Researcher: The target is a bacterial NifU family protein, or possibly one domain of it.

Target sequence: MGEVLSKEDLVREFLESIKPALLRHEGDVELHKIEDNVIYLKFNGACVDCNVRPESMFPMLKMMLMNKFPWVKDVVDLTV

Starting antibody Fv, numbered sequentially along each chain: VH: QVQLQESGPGLVKPSETLSLTCAVSGHPISRGYEYGWIRQPPGRGLEWIGSIHRRDHQDTNPSLKSRATISVDTSKNQFSLKLNSVTAADTAVYYCARTQFFGNLFEYWGQGTLVTVSS VL: DIQLTQSPSFLSASVGDRVTIICRASQGGVLFFAWYQQKPGKAPKLLIYAARILQSGVPSRFSGSGSGTEFTLTISSLQPEDFATYYCQQSSWTTSTFGQGTKVEIK

Structure prediction before any mutation:
């Protein structure tokens, strides 16, 4: 019988599965926190100043996370 | 709105090089997206040829790896396919397409252009 | 290489029918999965991405499900405009594969 993974562990596992796409574009993403069932993400590297991030990368990742994890109320991009 | 349009010769002789160009309109070619070529022999299914992304890195269907080259011309907002040493088996409708960010999932497609390989 | 096999390759159905198409991957490791609709003489149209997320503008009668090696496209109530050929697609970071297609025709 396996151990039950936390919400954070499951989200990080999913983010690891998509990181090759970001690394291919010289970027990265990390889970900053989960608070009140809201996922907060921070992008690093080339993703910080990339128009693709708001146009496709973040909206797609948000939809994928909210679809995979029904408890998710929202996903927020904290990148500055 | 993003639009893609294929162009090139409709007839190519065996052993020669098939060359196609895709003109992109509605946005500048972004190296953050991927741009690909997919073909479909008449009456048959879809076959991914390859895609190109940031800094002209290309991924190609292993079955075509030695023959297919994809390139980008940002000054003309176009990307291109060259397929060397064609045979009748390369007769197909050729589509150009742009992906969503994640994976080779093609959101925007050209209308397709038939290329016939015949003597 | 991951090969995709669709079942059935051909089906005949009536307007109003519930239609189910299955796509099976030859092995695990599918990262992204999509469904396309293609009408004769037209380019394919993306219907579903990430296995179950509807592309914008796609009617809600289309749905996708599955994970691992088995994926399903369902049309809950077939409409006249839904008679077409449907393709599944998997992609990894460096390769992409389409299923052989499923032709849906009017009975």
């Amino acid at each position: 019988m396996g151990e039950v993974l936390s919400k954070e562990d499951l989200v990080r596992e999913f983010l690891e599965s998509i990181k090759p796409a970001l690394l291919r574009h010289e970027g990265d993403v990390e889970l900053h926190k989960i608070e009140d069932n809201v996922i907060y993400l921070k992008f690093n590297g080339a993703c910080v100043d990339c128009n693709v991030r708001p146009e496709s990368m973040f909206p797609m990742l948000k939809m994928m996370l909210m679809n995979k994890f029904p408890w998710v109320k929202d996903v927020v991009d904290l990148t500055v | 709105q993003v639009q893609l349009q294929e162009s090139g010769p409709g007839l190519v002789k065996p052993s020669e090089t098939l060359s196609l160009t895709c003109a992109v309109s509605g946005h500048p070619i972004s190296r953050g997206y991927e741009y690909g070529w997919i073909r479909q022999p008449p009456g048959r299914g879809l076959e991914w040829i390859g895609s190109i992304h940031r800094r002209d890195h290309q991924d190609t269907n292993p079955s075509l790896k030695s023959r297919a080259t994809i390139s980008v011309d940002t000054s003309k907002n176009q990307f291109s396919l060259k397929l060397n040493s064609v045979t009748a088996a390369d007769t197909a409708v050729y589509y150009c397409a742009r992906t969503q960010f994640f994976g080779n999932l093609f959101e925007y497609w050209g209308q397709g252009t038939l290329v016939t390989v015949s003597s | 290489d991951i090969q995709l096999t669709q079942s059935p390759s051909f089906l005949s159905a009536s307007v109003g029918d519930r239609v189910t198409i299955i796509c099976r991957a030859s092995q695990g490791g599918v990262l992204f999965f999509a469904w396309y609709q293609q009408k004769p003489g037209k380019a394919p149209k993306l219907l579903i991405y990430a296995a179950r997320i509807l592309q914008s503008g796609v009617p809600s009668r289309f749905s996708g499900s599955g994970s691992g090696t088995e994926f399903t496209l369902t049309i809950s109530s077939l409409q006249p405009e839904d008679f077409a050929t449907y393709y599944c697609q998997q992609s990894s970071w460096t390769t992409s594969t389409f299923g052989q297609g499923t032709k849906v025709e009017i009975k």

All structures and outcomes here are computed rather than measured, and real binding may differ.

What does H:G32D+H:F101L, in the heavy chain, do to affinity?

Modeller: Lowers it sharply, in the prediction. H:Gly32 in CDR-H1 grazes target His25 and Val52, while H:Phe101 in CDR-H3 lies against target Ala21, Leu22, His25, Val52, Ser56 and Met57. The variant has no reliable pose, so neither swap can be singled out.

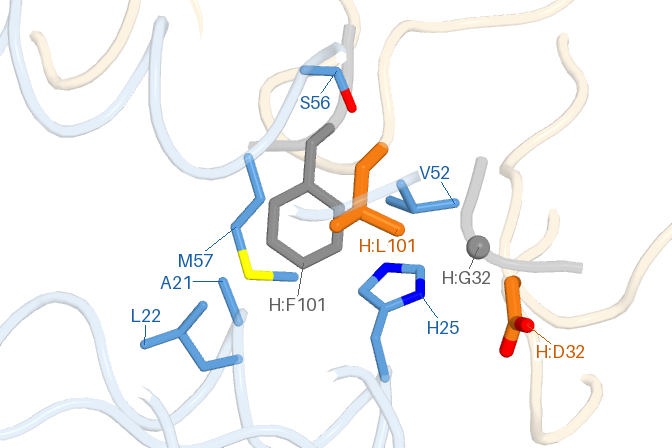
H:G32D+H:F101L near target Ala21, Leu22, His25, Val52, Ser56 and Met57, with old side chains gray, new ones orange and target residues blue. In every panel, a dashed line is a polar contact in that particular model; the text goes by what most predictions agree on, which may be fewer bonds.

Researcher: Does H:Y33I help or hurt?

Modeller: It is predicted to hurt badly. H:Tyr33 rests on target Val52 and Ser56 and hydrogen-bonds to Glu55. Isoleucine has neither ring nor hydroxyl, which may explain why no convincing pose emerges.

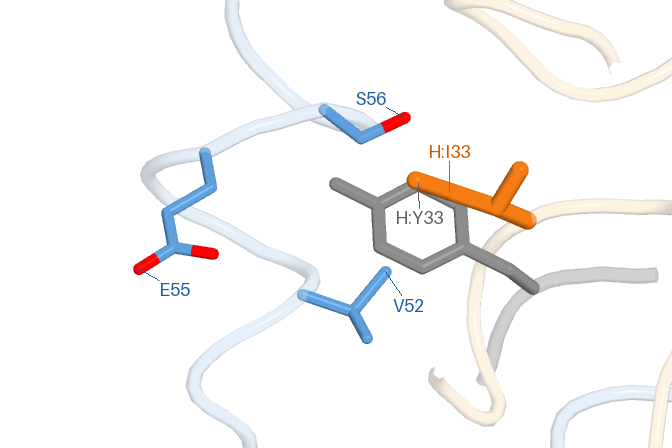
H:Y33I near target Val52, Glu55 and Ser56.

Researcher: Assess whether H:H53R+L:W93G, which also alters the light chain, damages binding.

Modeller: It doesn't; predicted binding improves. In CDR-H2, H:Arg53 touches target Arg24 and His25 as histidine did, and now hydrogen-bonds to Arg24's backbone, despite their like charges. In CDR-L3, L:Gly93 gives up tryptophan's packing on target Ile18, Pro20 and Ala21 but retains the backbone bond to Arg24. The contacts don't clearly explain the gain. This becomes the parent.

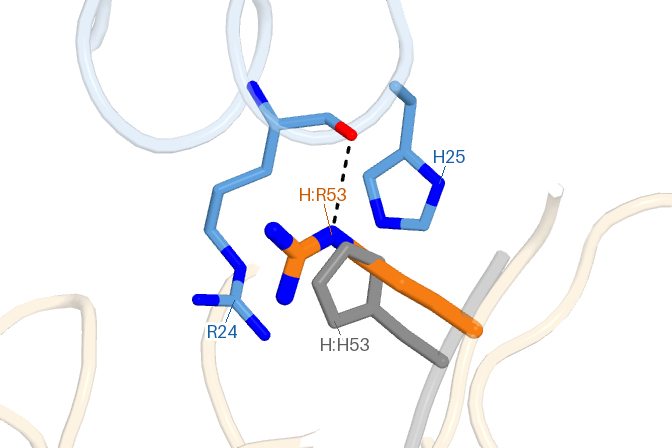
H:H53R beside target Arg24 and His25.

Researcher: Could H:F101L+L:L31V weaken the interaction?

Modeller: Yes, the prediction is that it does. H:Leu101 keeps target His25 and Met57 but loses Leu22, Val52 and Ser56. In CDR-L1, L:Val31 loses leucine's faint touch on target Ser17. Poorer filling at H:101 is plausible, though this step doesn't isolate it.

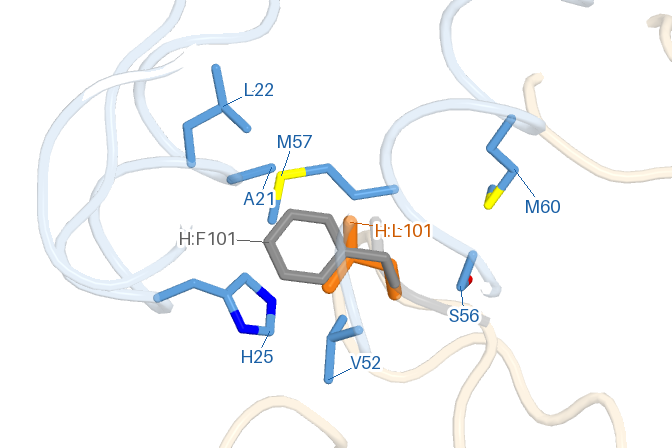
H:F101L among target Ala21, Leu22, His25, Val52, Ser56, Met57 and Met60.

Researcher: Relative to the parent, is H:N104L+L:S91D tighter or looser?

Modeller: Tighter, as modelled. Neither original residue has a steady target contact. H:Leu104 only brushes target Arg24, L:Asp91 makes no lasting contact, and L:Leu31 newly meets target Pro20. The benefit may be indirect, perhaps through loop shape. Both swaps carry forward.

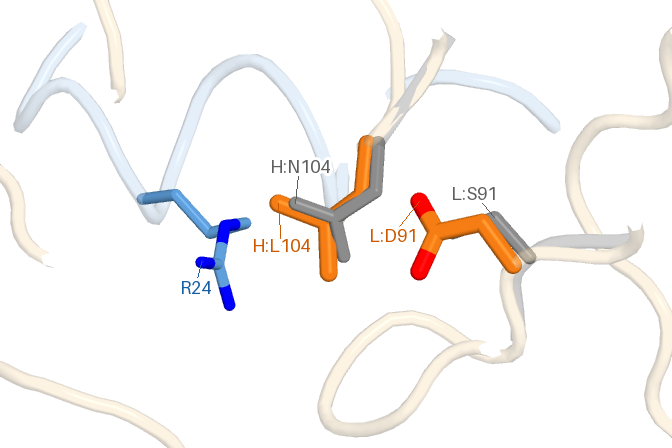
H:N104L+L:S91D near target Arg24.

Researcher: What does H:E34S+H:R53I do to affinity?

Modeller: Lowers it, by prediction. H:Ser34 cannot form glutamate's salt bridge to target Arg24, and H:Ile53 offers only packing on Arg24 and His25. H:Arg55 also loses its bridge to target Glu26. L:Asp91 now pairs with Arg24, apparently without making up the loss.

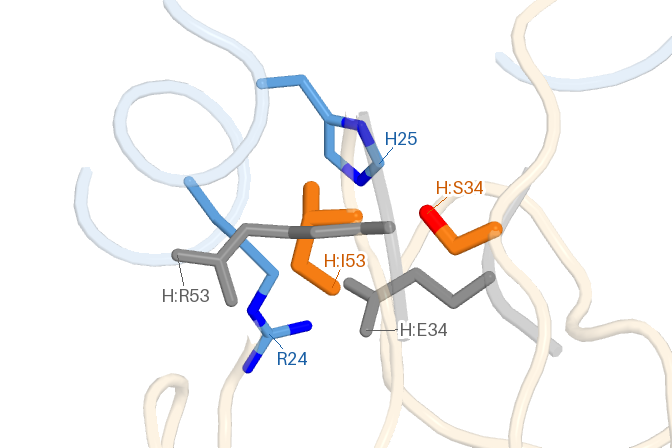
H:E34S+H:R53I beside target Arg24 and His25.

Researcher: Does H:G32T+L:I53A help or hurt?

Modeller: It is expected to hurt severely, and no dependable pose remains. Threonine adds bulk where H:Gly32 skims target His25 and Val52. Alanine shortens L:Ile53, which covers target Met63, Met64 and Asn67 from CDR-L2. Either could be responsible.

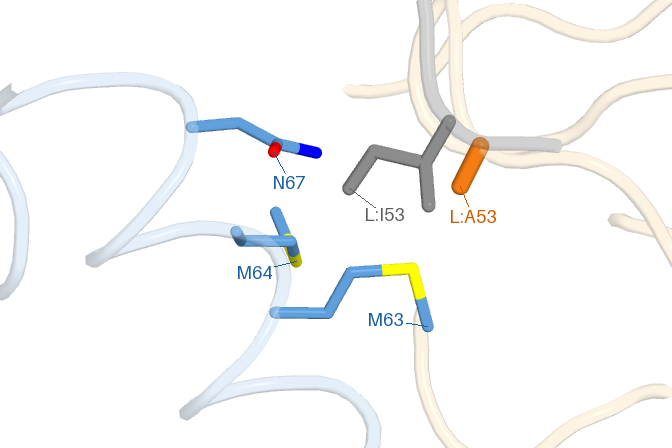
L:I53A near target Met63, Met64 and Asn67.

Researcher: Assess whether L:F32L damages binding.

Modeller: It does; predicted binding suffers. L:Phe32 lies on target Ile18 and Ala21, whereas leucine merely grazes Met64. The broad ring probably reaches nonpolar helix surface that leucine cannot.

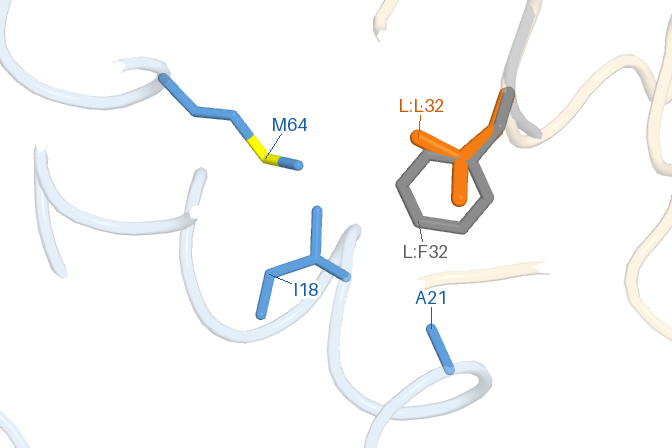
L:F32L near target Ile18, Ala21 and Met64.

Researcher: Could L:L31Y weaken the interaction?

Modeller: Unlikely; it is predicted to strengthen it. Tyrosine preserves leucine's packing on target Pro20 and adds hydrogen bonds to the backbone of Ser17 and Ala21. H:Gly32 also regains a backbone bond to target His25. A ring with a polar tip seems suited to this stretch of helix. This is the new parent.

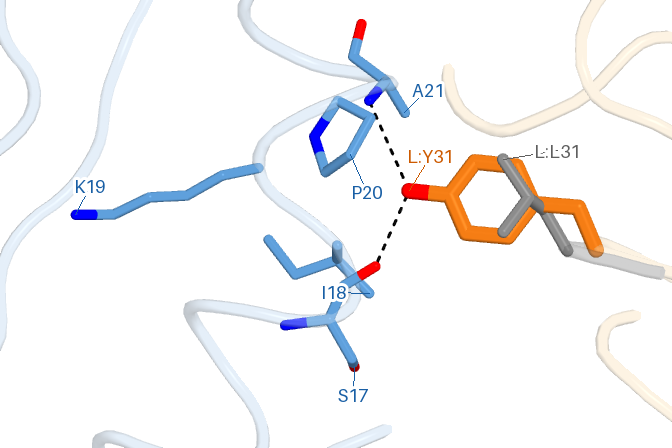
L:L31Y beside target Ser17, Ile18, Lys19, Pro20 and Ala21.

Researcher: Is L:Y31N+L:F32N tighter or looser than the parent?

Modeller: Much looser, in the model. Neither asparagine holds a target contact, so L:Tyr31's hydrogen bonds and both rings' packing on target Pro20 and Ala21 vanish. Short polar side chains probably lack the reach and nonpolar area.

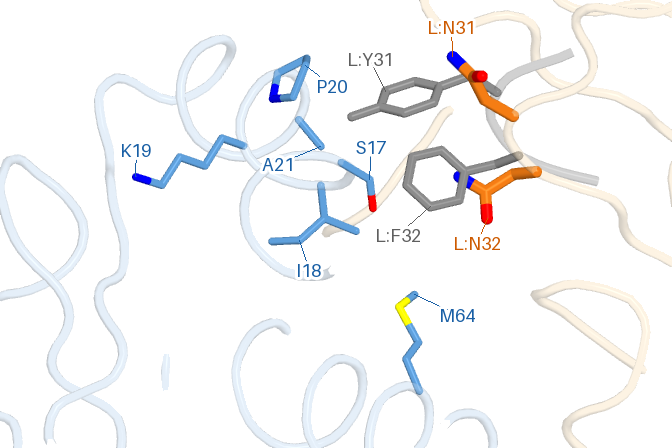
L:Y31N+L:F32N near target Ser17 through Ala21, and Met64.

Researcher: What does H:G103L+L:Y31D do to affinity?

Modeller: Predicted affinity falls steeply. H:Leu103 reaches target Met60, where glycine had no steady contact, but L:Asp31 loses tyrosine's hold on target Ser17, Pro20 and Ala21. H:Arg31 also leaves target Asn51 and Glu55. The new packing seems poor compensation.

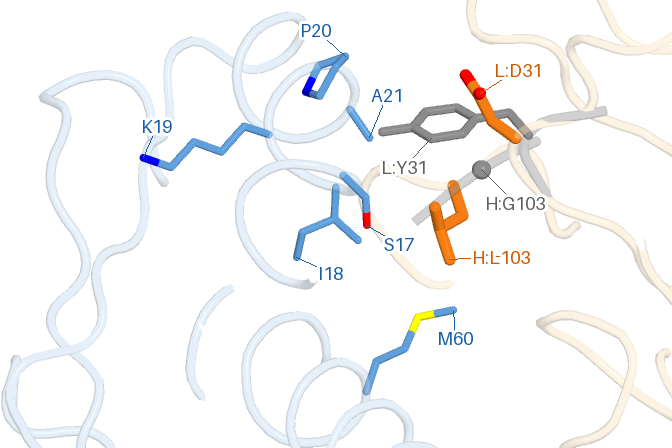
H:G103L+L:Y31D near target Ser17 through Ala21, and Met60.

Researcher: Does H:F101W+H:F102Q help or hurt?

Modeller: It hurts greatly, as computed. H:Phe102 nestles among target Ile18, Ala21, Leu22, Met57, Met60, Leu61 and Met64; glutamine retains only Met64. H:Trp101 still packs widely but shifts its backbone bond from target Ser56 to His25. A polar amide likely suits this greasy patch poorly, though tryptophan may contribute.

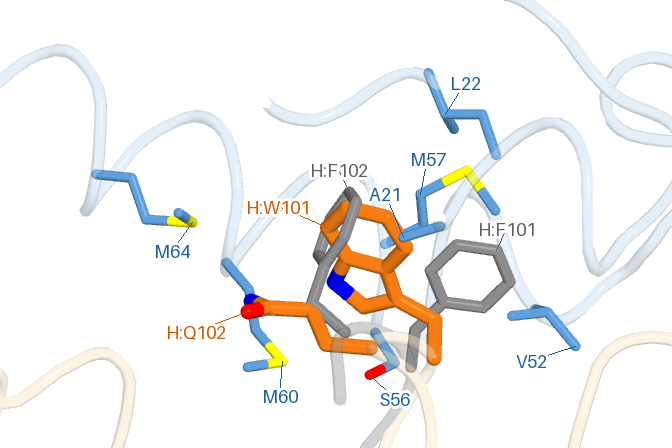
H:F101W+H:F102Q among target Ala21, Leu22, Val52, Ser56, Met57, Met60 and Met64.

Researcher: Assess whether H:R31S damages binding.

Modeller: It doesn't; predicted binding is about stable. H:Arg31 touches target Asn51 and forms a salt bridge with Glu55, while serine just brushes His25. The bridge appears dispensable, perhaps offset by H:Arg54's new packing on target His25 and Glu26. The parent keeps arginine.

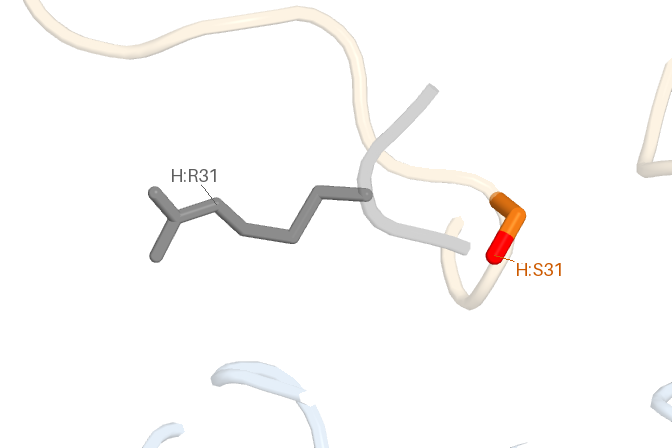
H:R31S, with the old binder laid onto the new pose and no target residue close enough to draw.

Researcher: Could H:R31N+L:A50M weaken the interaction?

Modeller: Yes, weaker binding is expected. H:Asn31 trades target Asn51 and Glu55 for a faint touch on Val52, and L:Met50 meets target Met64 just as alanine does. Since serine is tolerated at H:31, crowding by methionine is a possibility, but the contacts don't settle it.

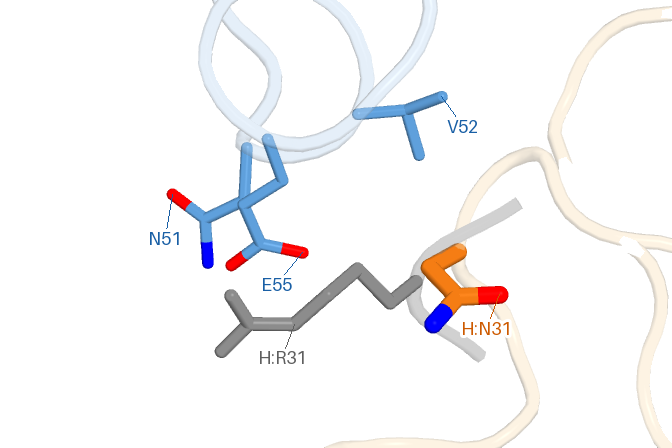
H:R31N near target Asn51, Val52 and Glu55.

Researcher: Is H:G103L alone tighter or looser than the parent?

Modeller: Looser, by prediction. Neither glycine nor leucine contacts the target steadily here. H:Arg31 again leaves target Glu55, but that loss is tolerable elsewhere, so CDR-H3 may need glycine's small size or flexibility. The larger drop alongside L:Y31D suggests that swap carries its own cost.

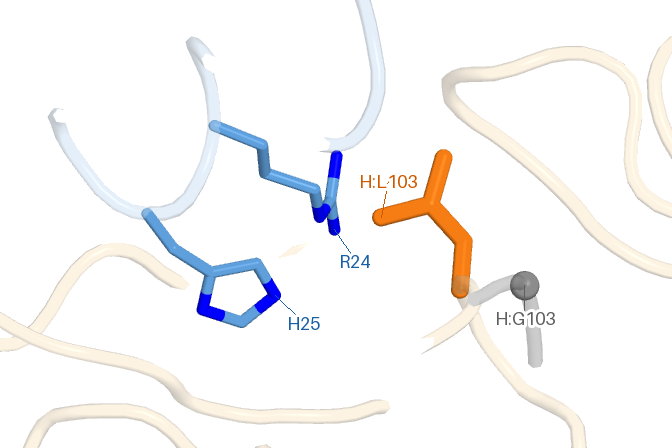
H:G103L near target Arg24 and His25.

Researcher: What does H:F101S do to affinity?

Modeller: Lowers it, in the model. Serine adds hydrogen bonds involving target His25, Ser56 and Met57, yet loses the ring's packing on Leu22, His25 and Val52. Filling this site apparently matters more than extra polar bonds.

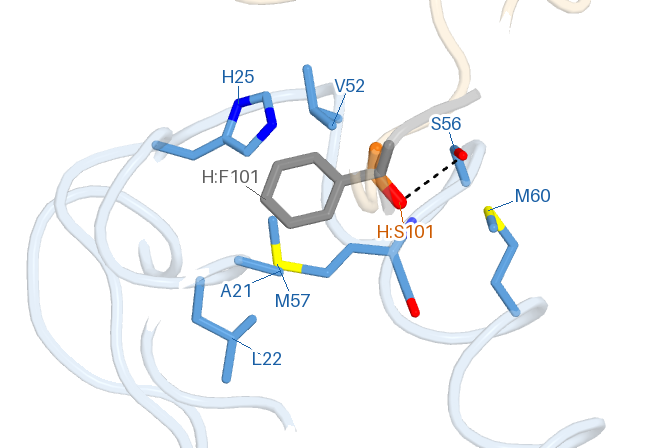
H:F101S among target Ala21, Leu22, His25, Val52, Ser56, Met57 and Met60.

Researcher: With L:Tyr31 now present, does L:F32L help or hurt?

Modeller: It is again predicted to hurt. Leucine loses the ring's contact with target Ala21, and L:Tyr31 loses its bond to target Ser17's backbone. Phenylalanine may also brace its neighbour.

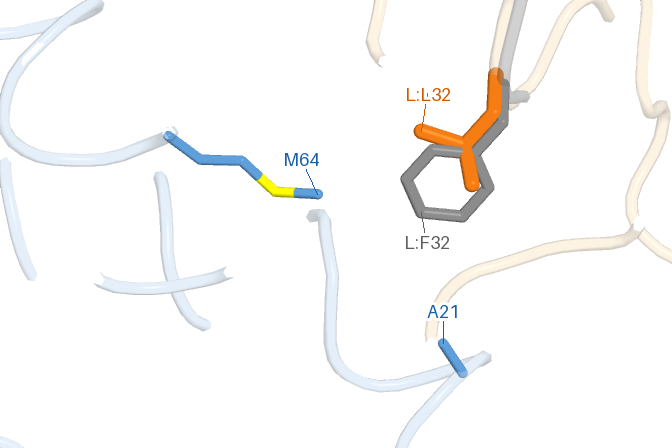
L:F32L near target Ala21 and Met64.

Researcher: Assess whether H:R53V+H:F101W damages binding.

Modeller: It does; predicted binding suffers heavily. H:Val53 still touches target Arg24, without arginine's like charge. H:Trp101 keeps target Leu22, Val52 and Met57 but loses His25 and the backbone bond to Ser56. The larger ring may fit poorly, though tryptophan never appears alone.

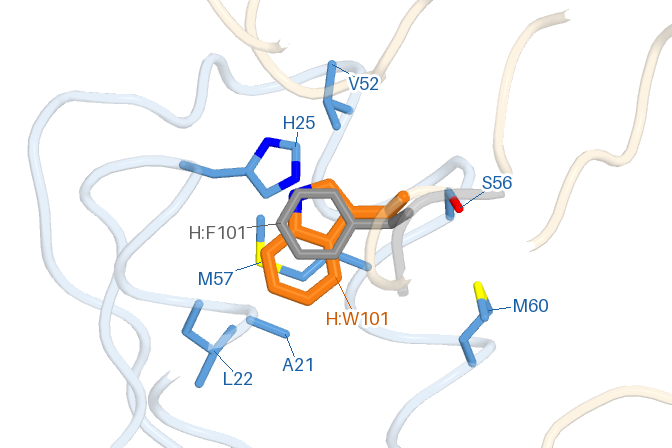
H:F101W among target Ala21, Leu22, His25, Val52, Ser56, Met57 and Met60.

Researcher: Which design comes out best?

Modeller: The one carrying H:H53R+H:N104L+L:L31Y+L:S91D+L:W93G. It is predicted to bind far better than the start, with moderate confidence in its interface.

Final sequence: VH: QVQLQESGPGLVKPSETLSLTCAVSGHPISRGYEYGWIRQPPGRGLEWIGSIRRRDHQDTNPSLKSRATISVDTSKNQFSLKLNSVTAADTAVYYCARTQFFGLLFEYWGQGTLVTVSS VL: DIQLTQSPSFLSASVGDRVTIICRASQGGVYFFAWYQQKPGKAPKLLIYAARILQSGVPSRFSGSGSGTEFTLTISSLQPEDFATYYCQQDSGTTSTFGQGTKVEIK

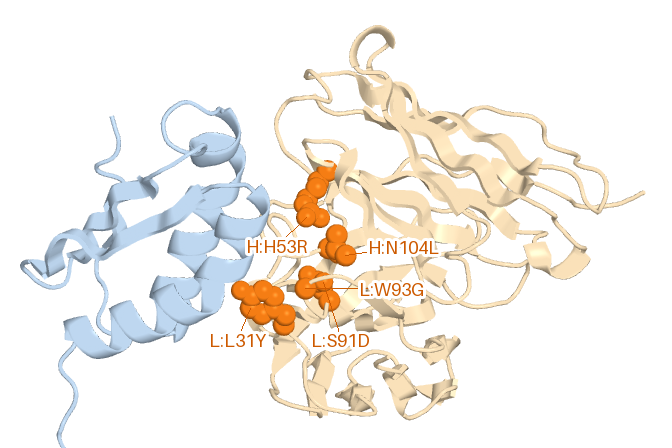
The whole final complex, with the target pale blue, the binder pale orange and side chains that differ from the start as orange spheres.

Researcher: What does this target want from a binder?

Modeller: The predictions favor phenylalanines at H:101 and H:102, filling the largely nonpolar surface around target Leu22, Met57 and Met60. They favor tyrosines that both pack and hydrogen-bond, at H:33 by target Val52 and Glu55 and at L:31 along target Ser17 to Ala21, with L:Phe32 alongside.

Around that core, the best model places acidic H:Glu34 and H:Asp59 against target Arg24, H:Arg55 against target Glu26, and nonpolar L:Ile53 over target Met63 and Met64, though none is varied alone. H:Arg53, L:Gly93, H:Leu104 and L:Asp91 are favored only as the pairs in which they arrive, and H:31 tolerates serine.

The predictions argue against exchanging the core aromatics for aliphatic or small polar residues, and against leucine at H:103. Less certainly, they disfavor tryptophan at H:101 and added bulk at H:32 or L:50.